Scientist: The target is an SHSP domain-containing protein from Pentapetalae, with this sequence: MDVVESERNYVLTVEVPGVSSKDIRVEVSDQKLTVMGMRRAWKVSAFSNESIMSYHKREITQGPYQITWPLPTNVNKDRVSAEFVEGFLQIIVPKL

The starting minibinder is: SPSRVIEIKPKEPAVLLLTQAFLAMQHLSPRRRMERLFDLYYRILDEAEEFTEELEREMLEEFERQAEEFPPEYRRDFREFRREFRRRARRRRQ

Predicted starting complex, target first:
């Protein structure tokens, strides 16, 4: 996760490869911003000698994805926004 | 104090480019940042395969956010660019 400070904002960029926006949750509390989600990946498996001649492709959850960012004291929590483009989540945290 | 869930909105890829380019230019003078930024807005307008009203709206929303980052003496330049950009955008969609 990258955090860049500009004159009016903190801008957080989170790389979320293989994650759909519907599998991501962004929450803001008095003291922190939390990004949560589930990664999905395809796994090719061989389970027996017969299975070596065939491959199974299945979607598996690779585990929860959580990042917490302590909020600076000079932010407008009511105007936080989040936007998603394939593989990237961008969060804008305005300053007061 | 309860937490609040932030709605995640889809964004046009070109608008993410505008945000990333702006952040990458923070070491430049305000005037050079403005000039580079305006050039990028026109390049997207000219080069987009399809320049929709939704793309224009999202670009202008980002434009306003970026304009707030500049010292007040640049307000006229941003206002003039906005007017001309909107004029060209209407022509592009015809």
């Amino acid at each position: 996760m990258d955090v860049v400070e500009s004159e009016r904002n903190y801008v957080l960029t989170v790389e979320v490869p293989g994650v759909s926006s519907k599998d991501i949750r962004v929450e803001v509390s008095d003291q922190k911003l939390t990004v949560m989600g589930m990664r999905r990946a395809w796994k090719v498996s061989a389970f027996s000698n017969e299975s070596i001649m065939s491959y199974h492709k299945r979607e598996i959850t690779q585990g929860p994805y959580q990042i917490t960012w302590p909020l600076p004291t000079n932010v407008n929590k009511d105007r936080v926004s989040a936007e998603f483009v394939e593989g990237f989540l961008q969060i804008i945290v305005p300053k007061l | 104090s309860p937490s609040r869930v932030i709605e995640i909105k889809p964004k046009e890829p070109a608008v993410l480019l505008l945000t990333q380019a702006f952040l990458a230019m923070q070491h430049l003078s305000p005037r050079r940042r403005m000039e580079r930024l305006f050039d990028l807005y026109y390049r997207i307008l000219d080069e987009a395969e399809e320049f929709t009203e939704e793309l224009e709206r999202e670009m202008l929303e980002e434009f306003e956010r970026q304009a707030e980052e500049f010292p007040p003496e640049y307000r006229r330049d941003f206002r003039e660019f906005r007017r001309e950009f909107r004029r060209r955008a209407r022509r592009r969609r015809q």

Colleague: Every structure and every effect on binding here is a computer prediction, not a measurement.

Scientist: How does the V5F variant fare against the target compared with the starting design?

Colleague: It is predicted to fare about equally. Val5, in the binder's N-terminal loop, lies against the target's Arg25 and Glu27, and phenylalanine rests on the same residues. The larger ring finds no new partner, and the starting design remains the parent.

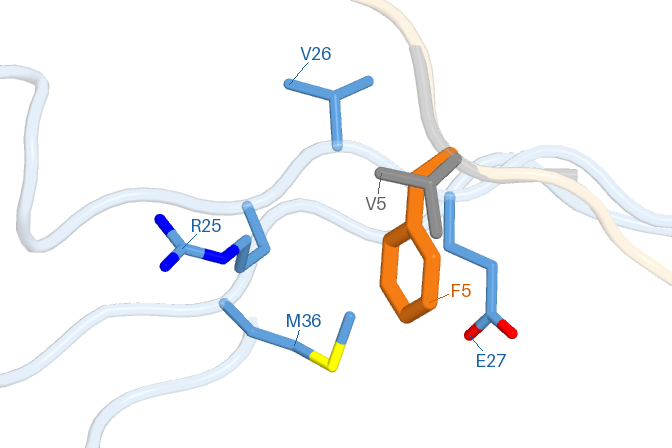
V5F beside target Arg25, Val26, Glu27 and Met36, with the old side chain gray, the new one orange and the target's residues blue. In every panel, a dashed line is a polar contact in that particular model; only those that persist from model to model count as bonds in the text.

Scientist: Can you tell me whether P10E damages the interface?

Colleague: No, it likely benefits binding in the model. Pro10, further along the binder's loop, only grazes target Phe84. Glutamate settles against both Phe84 and Ser21 of the target and hydrogen-bonds to that serine, which a proline side chain cannot do.

Elsewhere, binder Thr19 and Gln20 gain hydrogen bonds to target Gln90. The new bonds seem to outweigh some apparent costs: binder Lys11 loses its salt bridge to target Glu83 and its contact with Val85, and binder Glu62 comes near the like charge of Glu83. P10E is carried forward as the new parent.

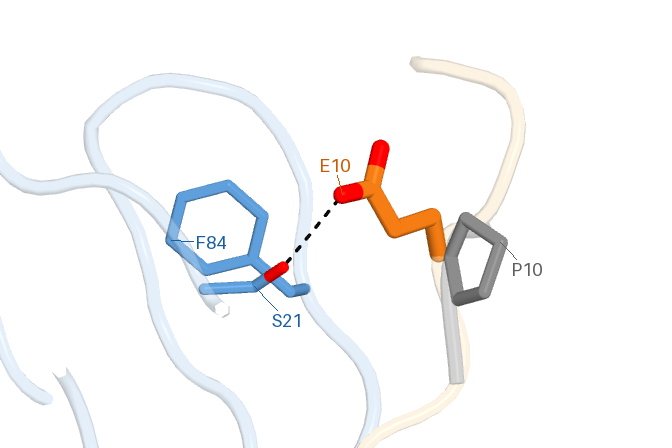
P10E with target Ser21 and Phe84.

Scientist: How's binding affected by E7K?

Colleague: It isn't, really, according to the prediction. This binder loop residue only brushes target Ala82, as either glutamate or lysine, so its charge probably matters little. Neighbouring binder Ile6 picks up a contact with Ala82, to no evident benefit, and the parent stays.

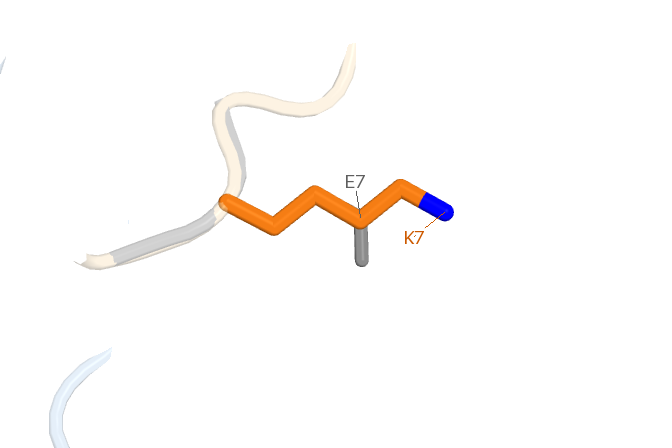
E7K, with no target residue near enough to be drawn.

Scientist: Does Y41K cost us anything in binding?

Colleague: Yes, a great deal of predicted binding is lost. Position 41, in the binder's second helix, has no steady contact with the target before or after, so the contacts don't explain it. One possibility is that the tyrosine ring helps hold the binder's helices in place and a charged lysine cannot. Tyr41 stays.

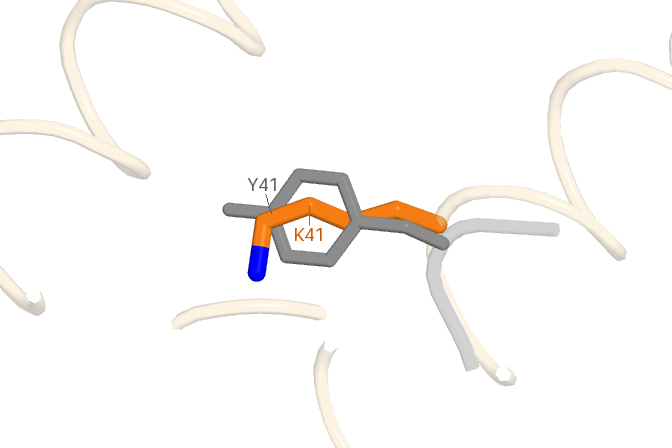
Y41K, with no target residue within drawing range.

Scientist: Does E69K compromise recognition of the target?

Colleague: Yes, predicted recognition is severely compromised. Glu69, in the binder's third helix, hydrogen-bonds to target Ser6 and Asn9 and to the backbone of Glu7 and Arg8, while lying against those last residues. With lysine, the binder can't be placed reliably, so there are no new contacts to describe. A carboxylate accepts hydrogen bonds whereas lysine's amino group donates them, and this target loop probably needs an acceptor. The substitution is dropped.

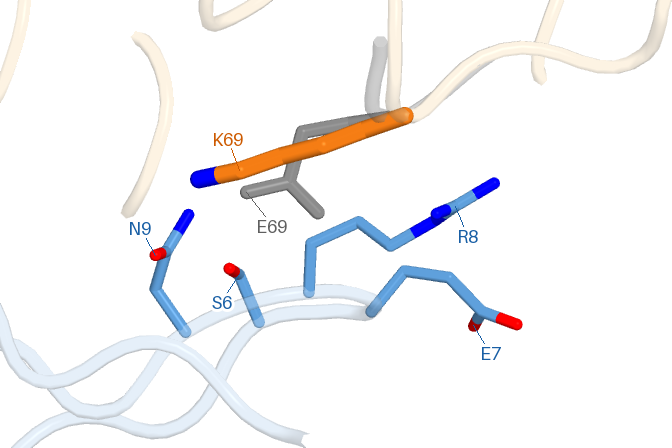
E69K laid onto the parent's pose, with target Ser6, Glu7, Arg8 and Asn9.

Scientist: How does the E10S variant fare compared with the parent?

Colleague: It is predicted to fare worse. Binder Glu10 hydrogen-bonds to target Ser21 and rests against it and Phe84, while serine hardly reaches either. Being polar is apparently not enough here, and the side chain also needs length. Glu10 is kept.

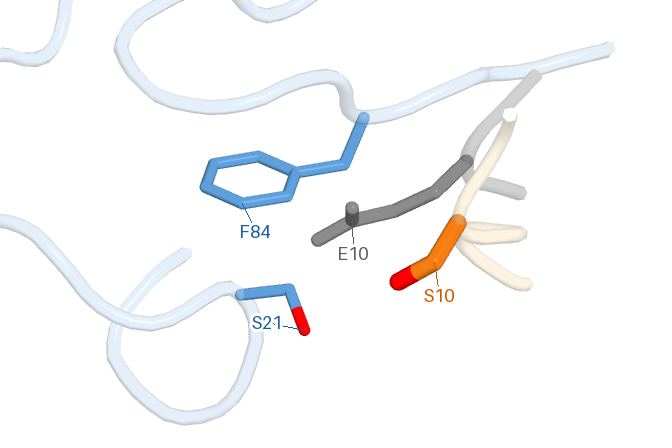
E10S with target Ser21 and Phe84.

Scientist: Would you be able to tell me whether E12H damages the interface?

Colleague: No, it is expected to benefit binding. Position 12 sits in the loop just before the binder's first helix, and both glutamate and histidine only skim target Val85, so the local contacts offer no explanation. Further away, binder Gln26 gains a hydrogen bond to the backbone of target Glu5 and a contact with Ser6, which may reflect a small shift in how the helix sits. E12H joins P10E in the parent.

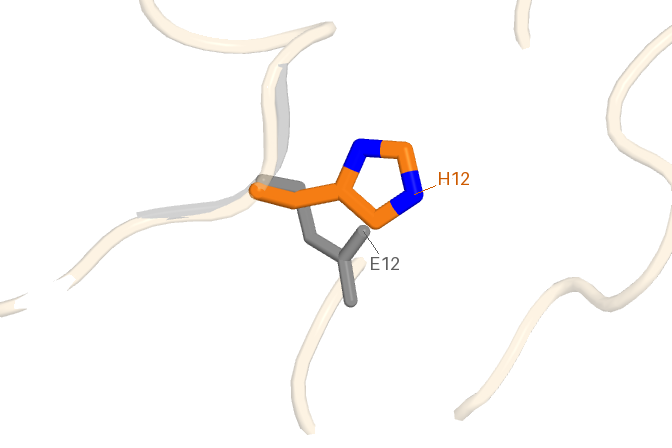
E12H, with no target residue close enough to appear.

Scientist: How's binding affected by E10P?

Colleague: Very negatively, in the prediction. Restoring the binder's original proline removes the hydrogen bond to target Ser21 and leaves only a glancing contact with Phe84. Binder Leu16 also comes away from target Phe88 and Gln90, and binder Thr19 loses its bond to Gln90. The salt bridge from binder Lys11 to target Glu83 returns but doesn't compensate. Glu10 seems to help seat the first helix as well as making its own contacts, and it stays.

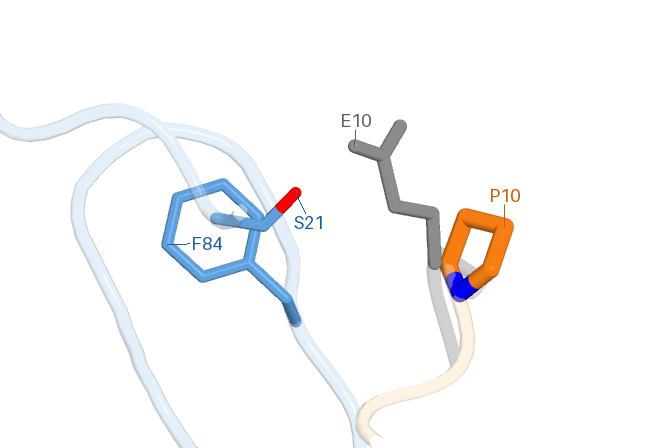
E10P with target Ser21 and Phe84.

Scientist: Does L23M cost us anything in binding to the target?

Colleague: Yes, predicted binding is lost. Leu23, in the binder's first helix, sits on target Val4 and Val11. Methionine keeps those contacts and extends to target Glu5 and Ser6, and binder Thr19 now meets Val11. However, binder Gln20 loses its hydrogen bonds to target Thr13 and Gln90, and binder Leu16 leaves target Phe88. The longer side chain may gain its contacts by nudging the helix away from more useful ones. The parent keeps leucine.

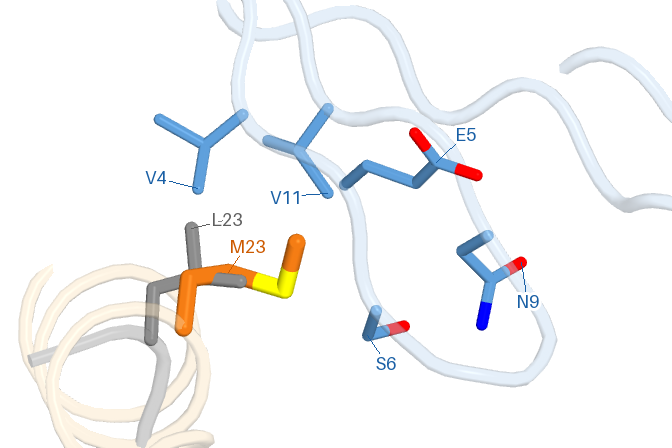
L23M with target Val4, Glu5, Ser6, Asn9 and Val11.

Scientist: Does S3T compromise recognition?

Colleague: No, modelled recognition is essentially unaffected. Ser3, near the tip of the binder's loop, hydrogen-bonds to target Glu27 and touches it and Ser29. Threonine keeps only the touch on Glu27, and binder Val5 loses its contact with that residue. These interactions probably contribute little. The parent is unchanged.

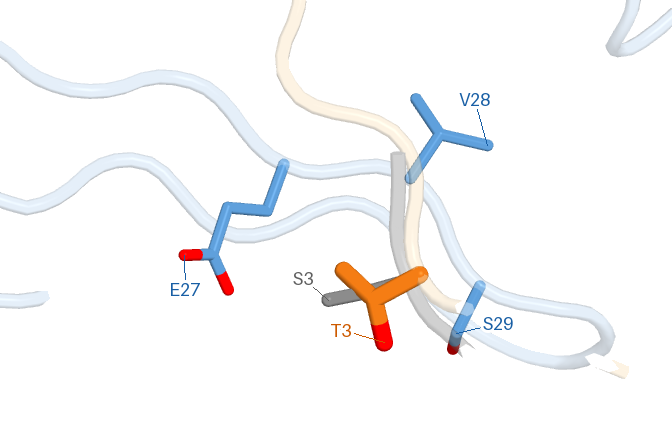
S3T with target Glu27, Val28 and Ser29.

Scientist: Briefly, how does the T19H variant fare against the parent?

Colleague: It is predicted to fare far worse. Thr19, in the binder's first helix, lies against target Gln90 and hydrogen-bonds to it. With histidine, no trustworthy arrangement of the complex emerges. The ring may be too bulky for a spot where the helix lies close to the target's strands, though that is only an inference. Thr19 stays.

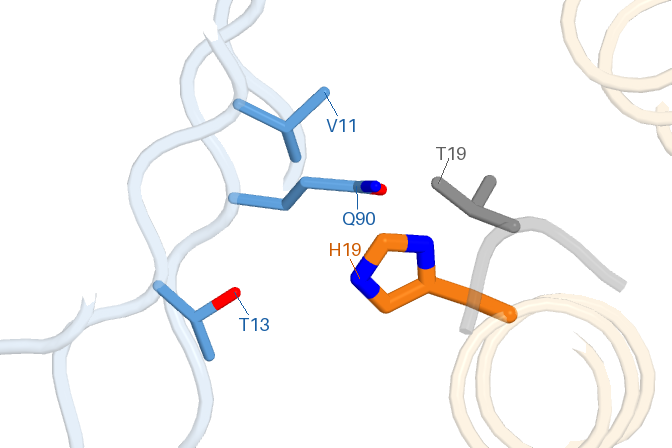
T19H with target Val11, Thr13 and Gln90.

Scientist: Can you tell me whether I8H damages the interface?

Colleague: Yes, binding likely suffers badly, going by the model. Ile8 reaches from the binder's loop into a hydrophobic patch formed by target Ile24, Val26 and Leu89. Histidine leaves that patch to lie against target Ser21 and Ala82, hydrogen-bonding to the backbone of Ser21 and Ile24. Binder Lys11 regains its salt bridge to target Glu83, while binder Gln26 loses its bond to target Glu5. The new polar contacts apparently can't replace the nonpolar fit, so Ile8 is retained.

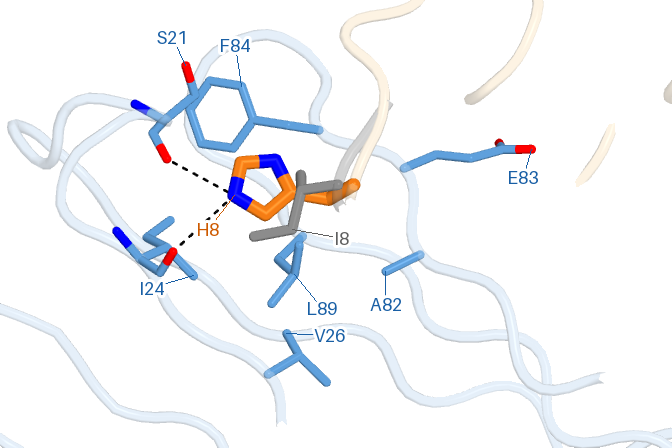
I8H among target residues including Ser21, Ile24, Val26, Ala82 and Leu89.

Scientist: How's binding affected by K9F?

Colleague: Negatively, the prediction says. Binder Lys9 pairs its backbone with that of target Ala82 and Phe84, and phenylalanine preserves those hydrogen bonds, so nothing local accounts for the drop. At a distance, binder Gln26 loses its hold on target Glu5 and Ser6, which may contribute. Lys9 stays.

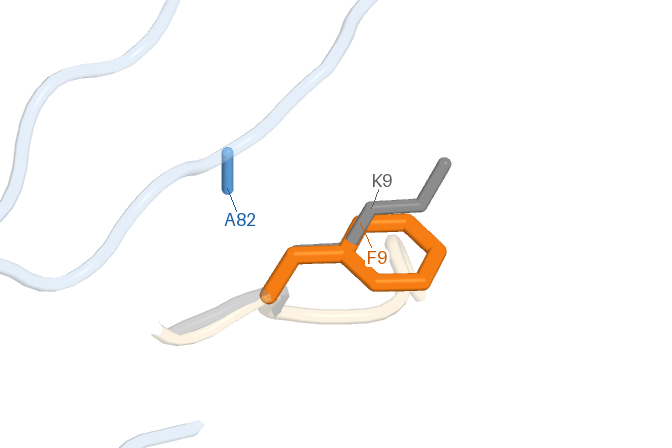
K9F with target Ala82.

Scientist: Does L16A cost us anything in binding?

Colleague: Yes, the predicted loss is large. Leu16, in the binder's first helix, spans target Val85, Phe88 and Gln90, whereas alanine reaches only Val85. Binder Thr19 and Gln20 also lose their hydrogen bonds to target Gln90 and Thr13, respectively, and binder Glu10 slips off target Phe84, although binder Lys11 again pairs with target Glu83. Leucine's bulk probably both covers the target surface and steadies its neighbours. It remains in the parent.

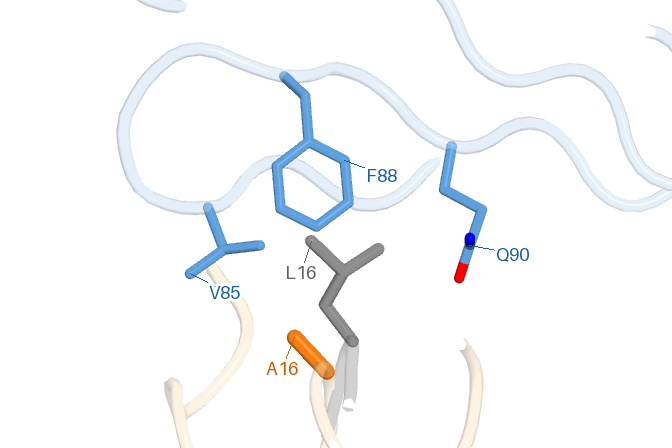
L16A with target Val85, Phe88 and Gln90.

Scientist: Does L23V compromise recognition of the target?

Colleague: Yes, recognition is heavily compromised in the model. Valine still touches target Val4 and Val11, but binder Gln20 loses its hydrogen bonds to target Thr13 and Gln90, and binder Gln26 loses its bond to the backbone of target Glu5. Longer methionine and shorter, beta-branched valine both disturb Gln20, which suggests that leucine's particular shape positions the helix. Leu23 is kept.

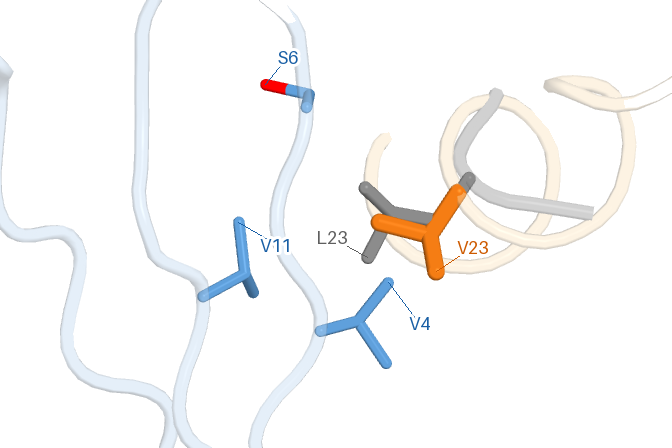
L23V with target Val4, Ser6 and Val11.

Scientist: How does the Q20S variant fare compared with the parent?

Colleague: It is predicted to fare much worse. Gln20, in the binder's first helix, bridges target Thr13 and Gln90 with hydrogen bonds, while serine scarcely reaches Gln90. Binder Thr19 loses its bond to Gln90 too, and binder Gln26 lets go of target Glu5 and Ser6. Glutamine's long arm and its amide, which both donates and accepts hydrogen bonds, seem to tie this region together. Gln20 stays.

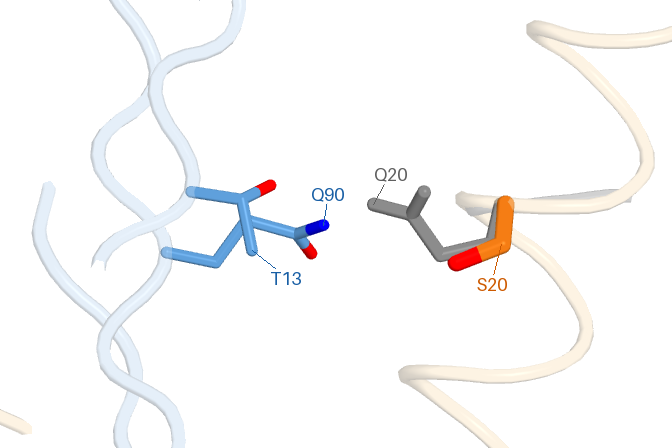
Q20S with target Thr13 and Gln90.

Scientist: Would you be able to tell me whether S1M damages the interface?

Colleague: No, binding is expected to hold. Binder Ser1 touches target Asp30 and hydrogen-bonds to it, and methionine makes no lasting contact. Chain ends are often mobile, so that bond may be worth little. With nothing gained, the parent stands.

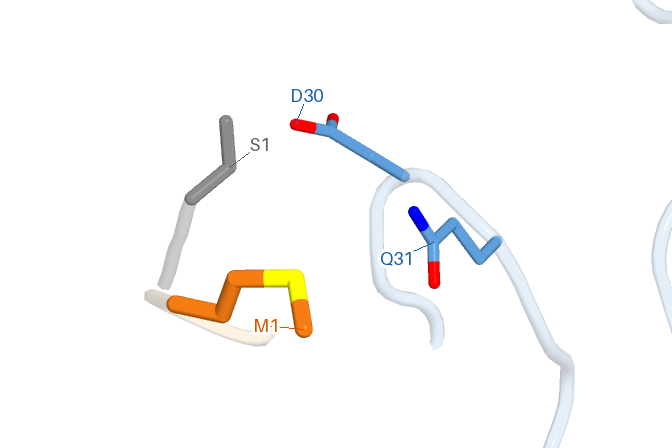
S1M with target Asp30 and Gln31.

Scientist: How's binding affected by E69K now that the parent carries His12?

Colleague: Very negatively again, by the prediction. The parent's Glu69 still has its hydrogen bonds to the target stretch from Ser6 to Asn9, and with lysine the binder's placement again becomes uncertain. His12 evidently doesn't make that anchor dispensable, and Glu69 stays.

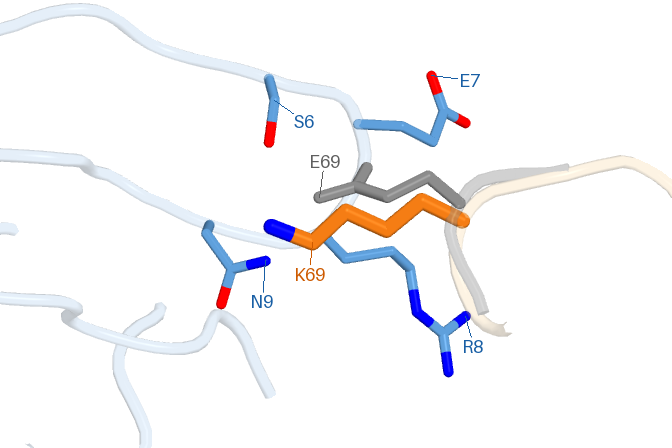
E69K superimposed on the parent's pose, beside target Ser6, Glu7, Arg8 and Asn9.

Scientist: Which design comes out best overall?

Colleague: The P10E/E12H variant, which is predicted to bind far better than the starting design and has a confidently modelled interface. Its sequence is: SPSRVIEIKEKHPAVLLLTQAFLAMQHLSPRRRMERLFDLYYRILDEAEEFTEELEREMLEEFERQAEEFPPEYRRDFREFRREFRRRARRRRQ

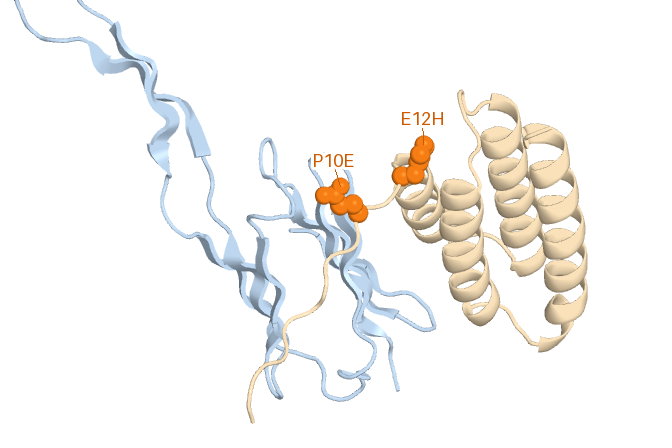
The whole final complex, with the target pale blue, the binder pale orange and the side chains changed by P10E/E12H as orange spheres.

Scientist: So what does this target want from a binder?

Colleague: The predictions favor an extended binder loop that pairs its backbone with target Val26, Val28, Ala82 and Phe84. That loop does best with a hydrophobic Ile8 against target Ile24, Val26 and Leu89, and with Glu10 long enough to bond to target Ser21. Histidine is favored over glutamate at binder position 12, and lysine over phenylalanine at 9, though their own contacts don't say why.

On the binder's first helix, they favor Leu16 against target Val85, Phe88 and Gln90, and Leu23 against target Val4 and Val11. Between these, a compact Thr19 and a longer Gln20 hydrogen-bond to target Gln90, with Gln20 also reaching target Thr13. From the binder's third helix, they favor the carboxylate of Glu69 at the target's Ser6 to Asn9 stretch.

They disfavor a polar ring at binder position 8, proline or serine at 10, smaller side chains at 16 or 20, histidine at 19, a longer or shorter replacement for Leu23, and lysine at 69 or even at 41, which has no steady target contact. Binder positions 1, 3, 5 and 7 tolerate the substitutions tried, with no predicted gain.